# Mutating a minibinder against a Lentisphaerota STAS domain-containing protein

Target, a STAS domain-containing protein from Lentisphaerota: MAEGLQIIEEKRNGINIMRIRNTMLLDPAVAEEMTRILTQSFDSGSLKVLVNISNVTRMSSLFFRSFIIAGKKAKEKNAVMAFCNVSPTIKAGFDMMGLGTYFKIYPEESNALDNMK

Starting minibinder: QIEDVEIYENYDYEEDEDENGTLTPGSGPYIIFILRDKDGNPIATVVDLYIPDSPTFYMFDPEDFTIEDDTITFNKKKGKKLN

In silico complex, binder last:
């Protein structure tokens, strides 16, 4: 039984939308699962992945490792990974890591979908 | 401006009593992210030093680490700890 990363996936206009249902992203095992799922999406041929974290209120810094690994995979595949609905607290973490300009972060899912199509 | 992030995996980490750290390629669990500008110059490095028990990331400004032949050296006291 899988307890851990909870994702609702939807494809829309060629974009694979991954909506994270977890309210807290803290567990190392969940971070490994995040890395696997994101990289496997690009390995399977997804060219546009949008990670919506609107439900996430706390995130351990080790999830930035997951996102960096996946982002590098996307670049190798000439694909893109973006985020939306990133809370101010989590955005501050992106900025502290220097990643606030490396990743595309949209205010809302609709903004992301308009810019990624 | 960060234009690229390079990932180096499976590094070994050693540290002396003064917290001078050395990361070398090997079979260890340590991962390094080197943040680079558009010209490929390193502008920061982020290392995960305590996988798997307690992931702790340290970020170093360019003047506080050295990269030579895939070997990365720094003094851990100069690092900024990222929860």
């Amino acid at each position: 039984m899988a307890e851990g990363l909870q994702i609702i996936e939807e494809k829309r206009n060629g974009i694979n939308i991954m909506r994270i249902r977890n309210t807290m992203l803290l567990d190392p095992a969940v971070a490994e699962e995040m890395t696997r799922i994101l990289t496997q999406s690009f390995d399977s041929g997804s060219l546009k992945v949008l990670v919506n974290i609107s439900n996430v209120t706390r995130m351990s810094s080790l999830f930035f490792r997951s996102f960096i690994i996946a982002g590098k995979k996307a670049k190798e595949k000439n694909a893109v990974m973006a985020f939306c609905n990133v809370s101010p607290t989590i955005k501050a973490g992106f900025d502290m890591m220097g990643l606030g300009t490396y990743f595309k972060i949209y205010p809302e899912e609709s903004n992301a979908l308009d810019n990624m199509k | 401006q960060i234009e690229d992030v390079e990932i180096y995996e499976n590094y070994d980490y050693e540290e002396d009593e003064d917290e001078n750290g050395t990361l070398t390629p090997g079979s260890g669990p340590y991962i390094i992210f080197i943040l680079r500008d558009k010209d490929g110059n390193p502008i920061a490095t982020v290392v995960d030093l305590y996988i798997p028990d307690s992931p702790t990331f340290y970020m170093f400004d360019p003047e506080d680490f050295t990269i030579e032949d895939d070997t990365i050296t720094f003094n851990k006291k100069k690092g900024k700890k990222l929860n």

All structures, and all gains, losses and ties in binding, were computed rather than measured.

## 1. F33R

The binder with F33R was predicted to underperform the starting design. Phe33, on the binder's third strand, had rested against the target's Arg65, Ile68 and Ile69, and the variant could not be placed reliably on the target. Arginine probably suited this spot poorly, bringing a positive charge next to Arg65 and removing a ring that covered hydrophobic side chains.

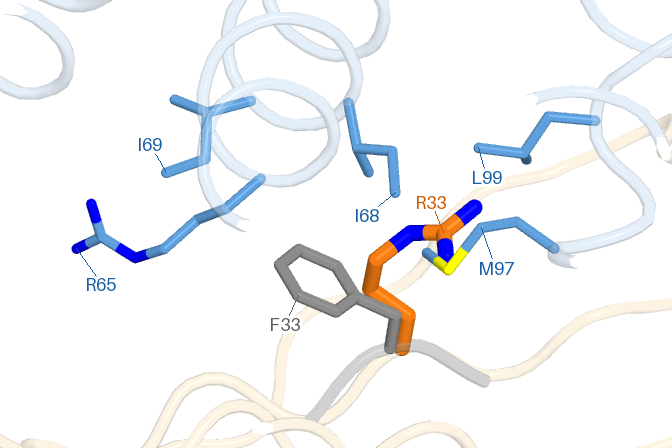
F33R overlaid on the earlier pose near target Arg65, Ile68 and Ile69, with the old side chain gray, the new one orange and target residues blue. In every panel, a dashed line is a polar contact in that particular model; the text follows the consensus of the predictions, so the two can differ.

## 2. E3D, V46S, D48K and F57L

In silico, E3D, V46S, D48K and F57L together left affinity about where it was. Binder Asp3 kept the backbone hydrogen bond that Glu3 had made to target Lys75. Ser46 lost valine's contact with target Met97, Lys48 found no regular partner, and Leu57 retained only Met97 from the patch phenylalanine had covered. The pose shifted, and binder Glu9 gained a salt bridge to target Arg65, so gains may have offset losses. The starting sequence remained the working design.

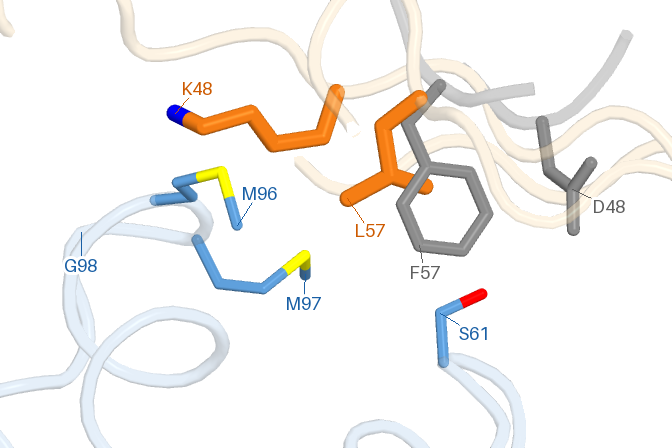
F57L and D48K near target Ser61, Met96 and Met97, with the old binder overlaid on the new pose.

## 3. F57Q

Variant F57Q was predicted to bind more loosely than the working design. Phe57, on the binder's fifth strand, had lain against target Ser61, Leu62, Arg65 and Met97. Glutamine yielded no dependable model of the complex, perhaps because a polar amide was a poor replacement for that broad nonpolar surface.

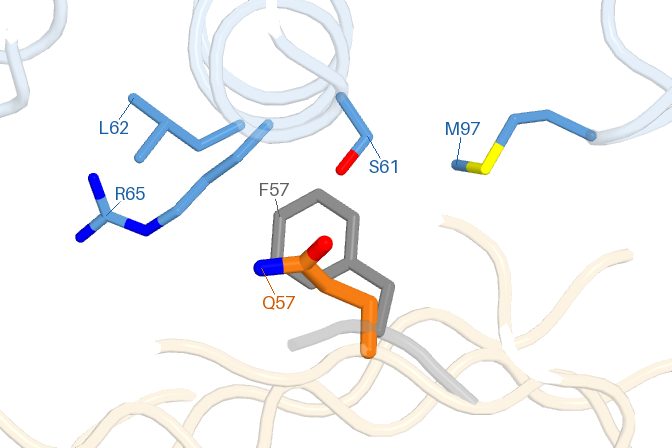
F57Q overlaid on the earlier pose near target Ser61, Leu62, Arg65 and Met97.

## 4. I2Q, D4E, F33L and N83K

With I2Q, D4E, F33L and N83K, the binder appeared in the model to bind less tightly. Binder Ile2 had touched target Gly98 and Tyr102, Asp4 had paired with Lys72, Phe33 had covered the helix around Ile68, and Asn83 had only grazed Ser60 and Ser61. The variant's placement was too uncertain to show new contacts, and no single mutation could be blamed.

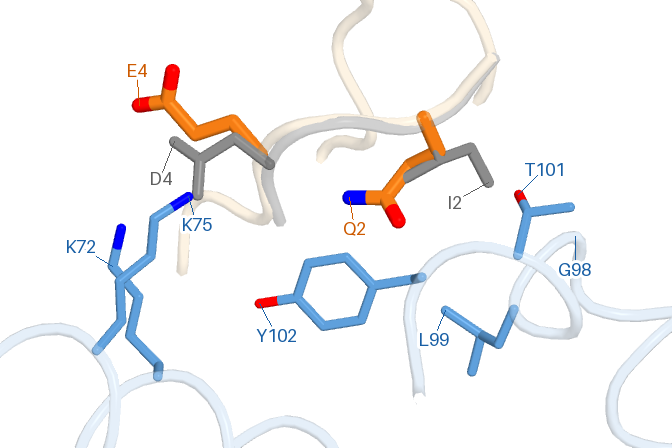
I2Q and D4E overlaid on the earlier pose near target Lys72, Gly98 and Tyr102.

## 5. V5G

Adding V5G was expected to make binding weaker. Val5, on the binder's first strand, had nestled against target Ile68 and Tyr102, and no trustworthy pose emerged without it. Glycine removed the side chain and tends to destabilize strands, and either effect could have mattered.

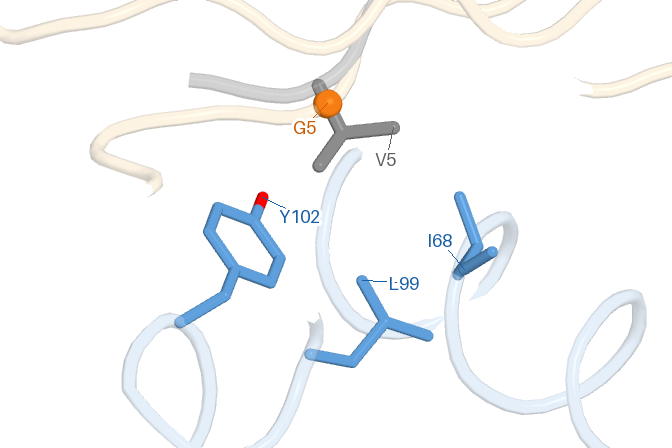
V5G overlaid on the earlier pose near target Ile68, Leu99 and Tyr102.

## 6. A44R and T45V

Once A44R and T45V were in the sequence, predicted affinity was higher. Neither position, both on the binder's fourth strand, had engaged the target consistently. Arg44 now brushed the target from Asp95 to Gly98, while Val45 still made no lasting contact.

The pose shifted: binder Ile7 left target Ile69 and Lys72 for Arg65, and binder Glu9 formed a salt bridge with that same arginine. Arginine's reach or valine's preference for strands may have helped, but their effects were not separated. This variant became the working design.

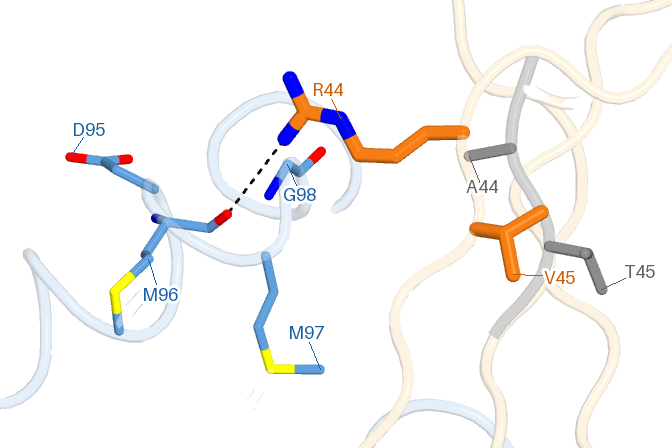
A44R and T45V beside target Asp95, Met96, Met97 and Gly98.

## 7. I51E

The binder with I51E fell short of the working design in the prediction. Ile51, in a binder loop, had leaned on target Leu62, whereas glutamate held no stable contact. Binder Ile31 also lost target Arg65, and Leu35 lost Leu99. A carboxylate was plausibly a poor partner for the exposed leucine.

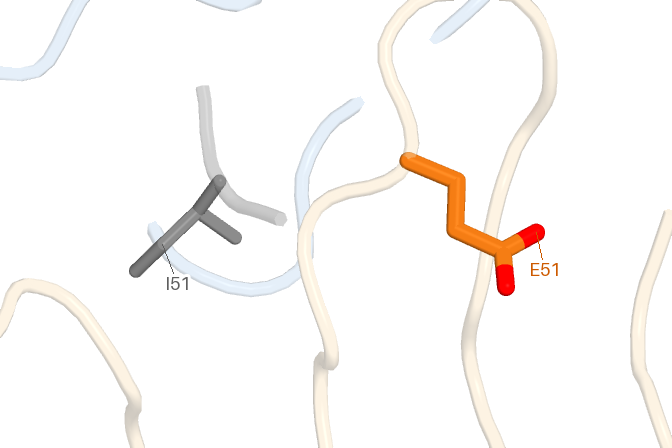
I51E with the old binder overlaid on the new pose, where no target residue is near enough to be drawn.

## 8. I7F, E9K, Y11M and L82K

In silico, I7F, E9K, Y11M and L82K lowered affinity sharply. Binder Ile7 had contacted target Arg65 and Ile68, Glu9 had paired with Arg65, Tyr11 had touched Leu62, and Leu82 had touched Met96. No reliable complex was obtained. Reversing the charge opposite Arg65 and putting lysine beside Met96 were both plausible causes, though neither was tested alone.

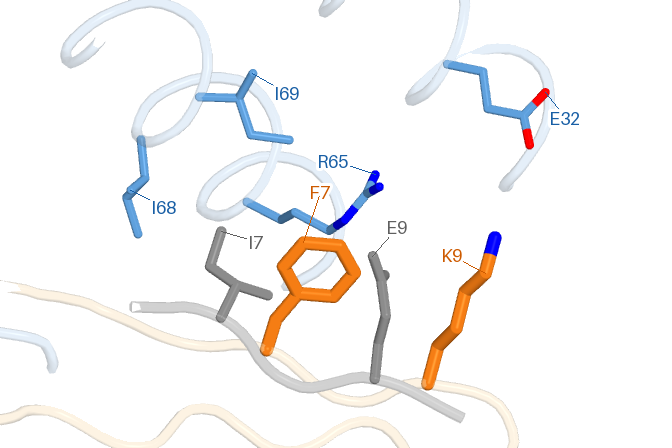
I7F and E9K near target Arg65, Ile68 and Ile69.

## 9. F57L

Variant F57L was computed to bind more tightly than the working design. In the pose of that design, binder Phe57 had contacted only target Ser61, while leucine reached Phe64 and Met96. The binder's N-terminal stretch also gained hydrogen bonds, from the Ile2 backbone to target Thr101 and from Asp4 and the Val5 backbone to Tyr102.

Leucine apparently fitted the hydrophobic patch better in this arrangement. The same mutation had been part of a neutral set in variant 2, but with different companions and without A44R and T45V. This time it was carried forward.

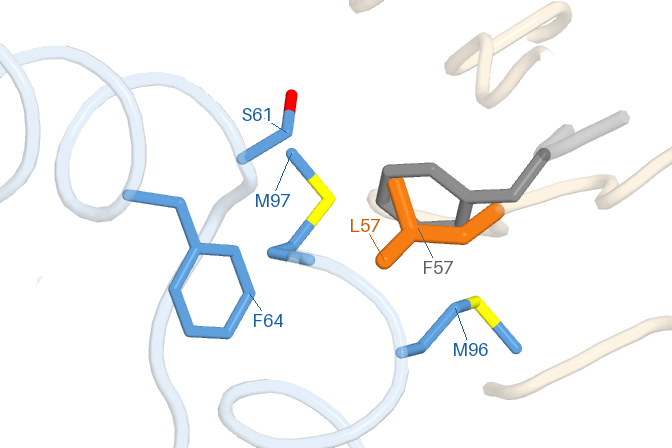
F57L among target Ser61, Phe64, Met96 and Met97.

## 10. I7Y

With I7Y, the modelled binder appeared to hold the target much less tightly. Binder Ile7 had sat against target Arg65 and Ile68, and tyrosine kept Arg65 but traded Ile68 for Ile69. Binder Leu57 lost target Phe64 and Ile2 lost its bond to Thr101, despite a new salt bridge between binder Glu6 and target Lys72. The larger ring may have disturbed how the first strand lay against the helix.

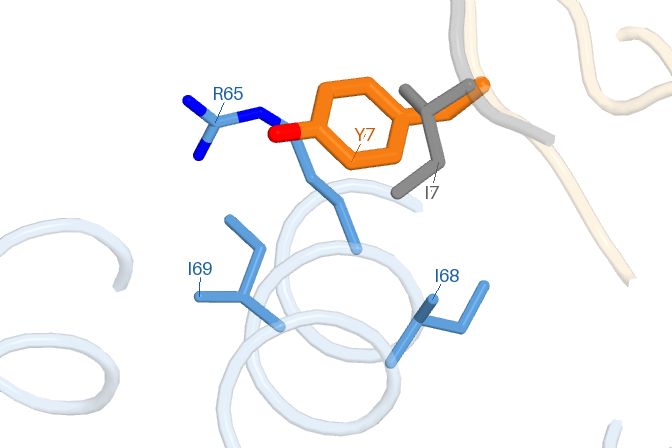
I7Y near target Arg65, Ile68 and Ile69.

## 11. E3G, F33S, L35M and P55L

Adding E3G, F33S, L35M and P55L made predicted binding weaker. Binder Phe33 had spanned target Ser61, Arg65, Ile68 and Met97, but serine reached only Met97, hydrogen bonding to its backbone. Met35 kept leucine's contact with Met97, and Gly3 lost a faint contact with Thr101. Leu55 met target Ser61 and Phe64, where proline had met Leu26 and Ser60.

The pose shifted, and binder Asp4 lost both its partners. Removing the central ring was a reasonable suspect, although the mutations were not separated.

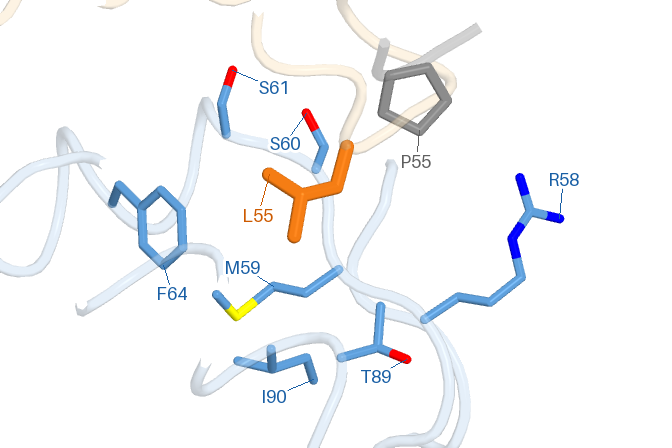
P55L near target Ser60, Ser61 and Phe64.

## 12. I7Y and G79A

Once I7Y and G79A were present, expected affinity was far lower. Binder Tyr7 made no persistent contact in place of isoleucine's with target Arg65 and Ile68, and binder Asp4 lost its hydrogen bond to Tyr102. Position 79 stayed off the interface with either residue. I7Y alone had already caused a large predicted loss, and G79A evidently did not rescue it.

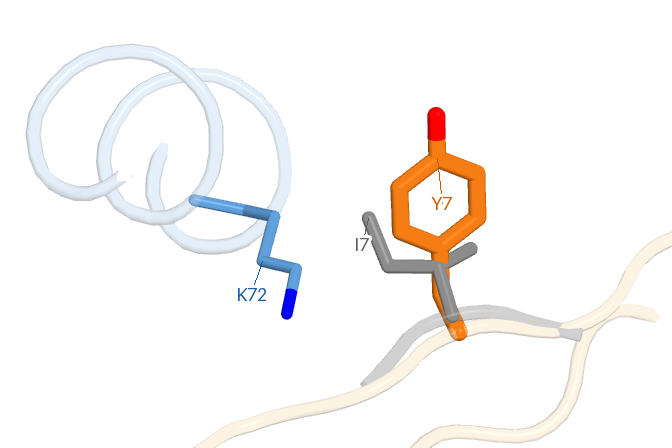
I7Y near target Lys72, with the old binder overlaid on the new pose.

## 13. D4L and E9Q

The binder with D4L and E9Q was predicted to trail the working design by a wide margin. Binder Asp4 had formed a salt bridge with target Lys72 and a hydrogen bond with Tyr102, while Glu9 had paired with Arg65. Neither replacement engaged the target steadily, and binder Val5 lost Ile68. Removing both negative charges probably loosened the first strand from this basic helix face, with each mutation's share unknown.

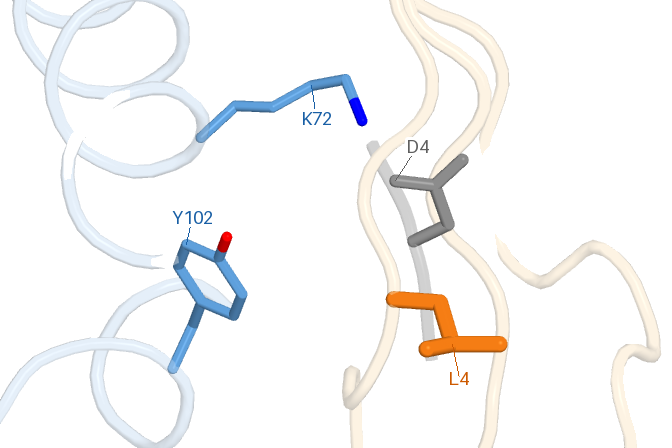
D4L near target Lys72 and Tyr102.

## 14. I2N, D4S, L57Y and M59Y

In silico, I2N, D4S, L57Y and M59Y raised affinity. Binder Tyr57 kept leucine's contacts with target Phe64 and Met96 and added a hydrogen bond to the Ser61 backbone, combining nonpolar surface with a polar tip. Binder Tyr59 contacted Met96 as methionine had. Asn2 hydrogen bonded to the target's Gly98 backbone, and binder Glu3 took over the backbone bond to Thr101.

Ser4 gave up aspartate's salt bridge to target Lys72, but binder Glu6 formed one instead, so the acid at position 4 was dispensable here. Binder Phe33 also gained Phe64. No mutation could be credited alone, and all four entered the working design.

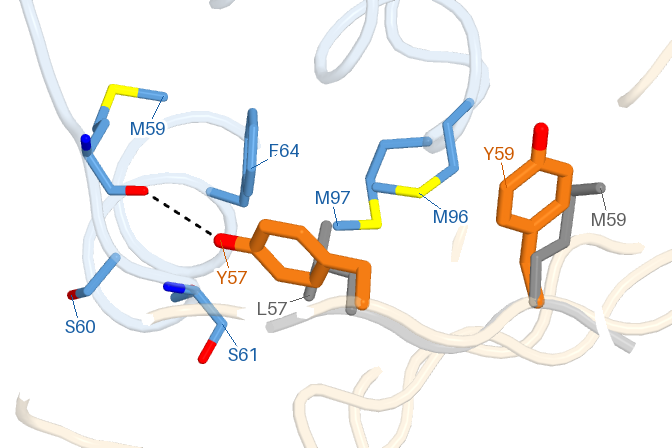
L57Y and M59Y near target Ser61, Phe64, Met96 and Met97.

## 15. E9F

Variant E9F was predicted to bind far more loosely than the working design. Binder Glu9 had lain along target Arg65 and formed a salt bridge with it, whereas phenylalanine contacted Ile68 and Lys72. Binder Asn2 and Glu3 lost their bonds to Gly98 and Thr101. Together with variants 8 and 13, this single mutation suggested that the charge pair helped hold the first strand in position.

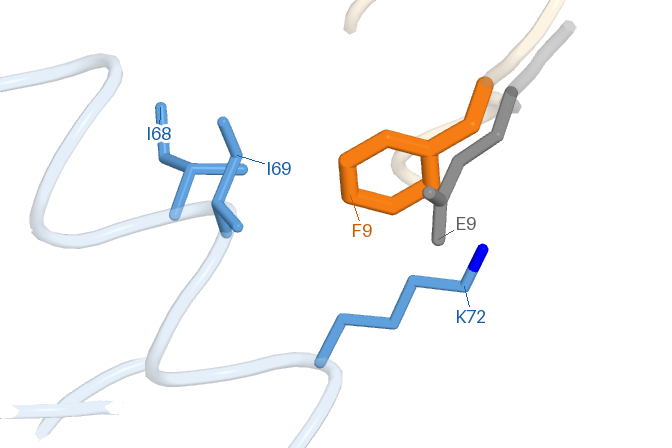
E9F near target Ile68, Ile69 and Lys72, with the old binder overlaid on the new pose.

## 16. L35I and Y59T

With L35I and Y59T, the binder appeared much weaker in the prediction. Binder Ile35 still touched target Met97 and Thr59 still touched Met96, so the contacts at the mutated sites did not explain the drop. Farther away, binder Asn2 and Glu3 lost their bonds to Gly98 and Thr101. The working design stayed as it was.

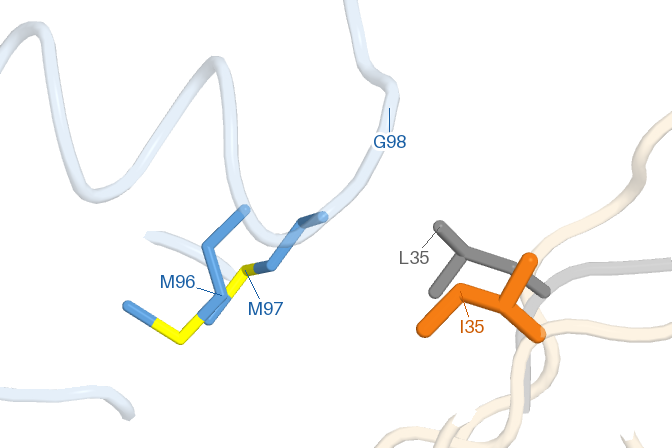
L35I near target Met96, Met97 and Gly98.

## The final design and what this target favors

The best design was variant 14, which carried I2N, D4S, A44R, T45V, F57Y and M59Y relative to the start. Its predicted binding was far better, and its interface was modelled with confidence.

Final sequence: QNESVEIYENYDYEEDEDENGTLTPGSGPYIIFILRDKDGNPIRVVVDLYIPDSPTYYYFDPEDFTIEDDTITFNKKKGKKLN

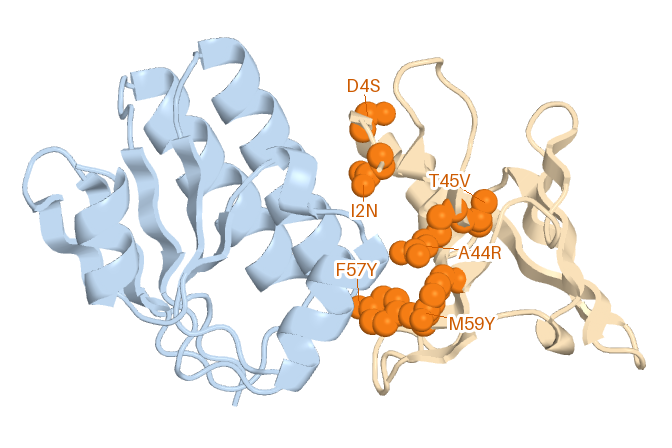
The final complex, with the target pale blue, the binder pale orange and side chains that differ from the start as orange spheres.

The predictions favored a hydrophobic binder face over target Phe64, Ile68, Met96 and Met97. Binder Phe33 sat at its center, and every variant that replaced it fared worse. Position 57 suited leucine or, alongside other mutations, tyrosine. Binder Leu35, Val46, Tyr59 and Leu82 covered the target's methionines, with Arg44 hydrogen bonding to the Met96 backbone.

Along the binder's first strand, the models favored compact, branched side chains at Val5 and Ile7, and acids facing the target's basic residues: Glu9 for Arg65 and Glu6 for Lys72. Hydrogen bonds from binder Asn2, Glu3 and Val5 to target Gly98, Thr101 and Tyr102 appeared to secure that end.

The predictions argued against glycine at binder position 5, aromatic rings at 7, loss of the acid at 9, arginine at 33, glutamate at 51, glutamine at 57, and the combination of L35I with Y59T.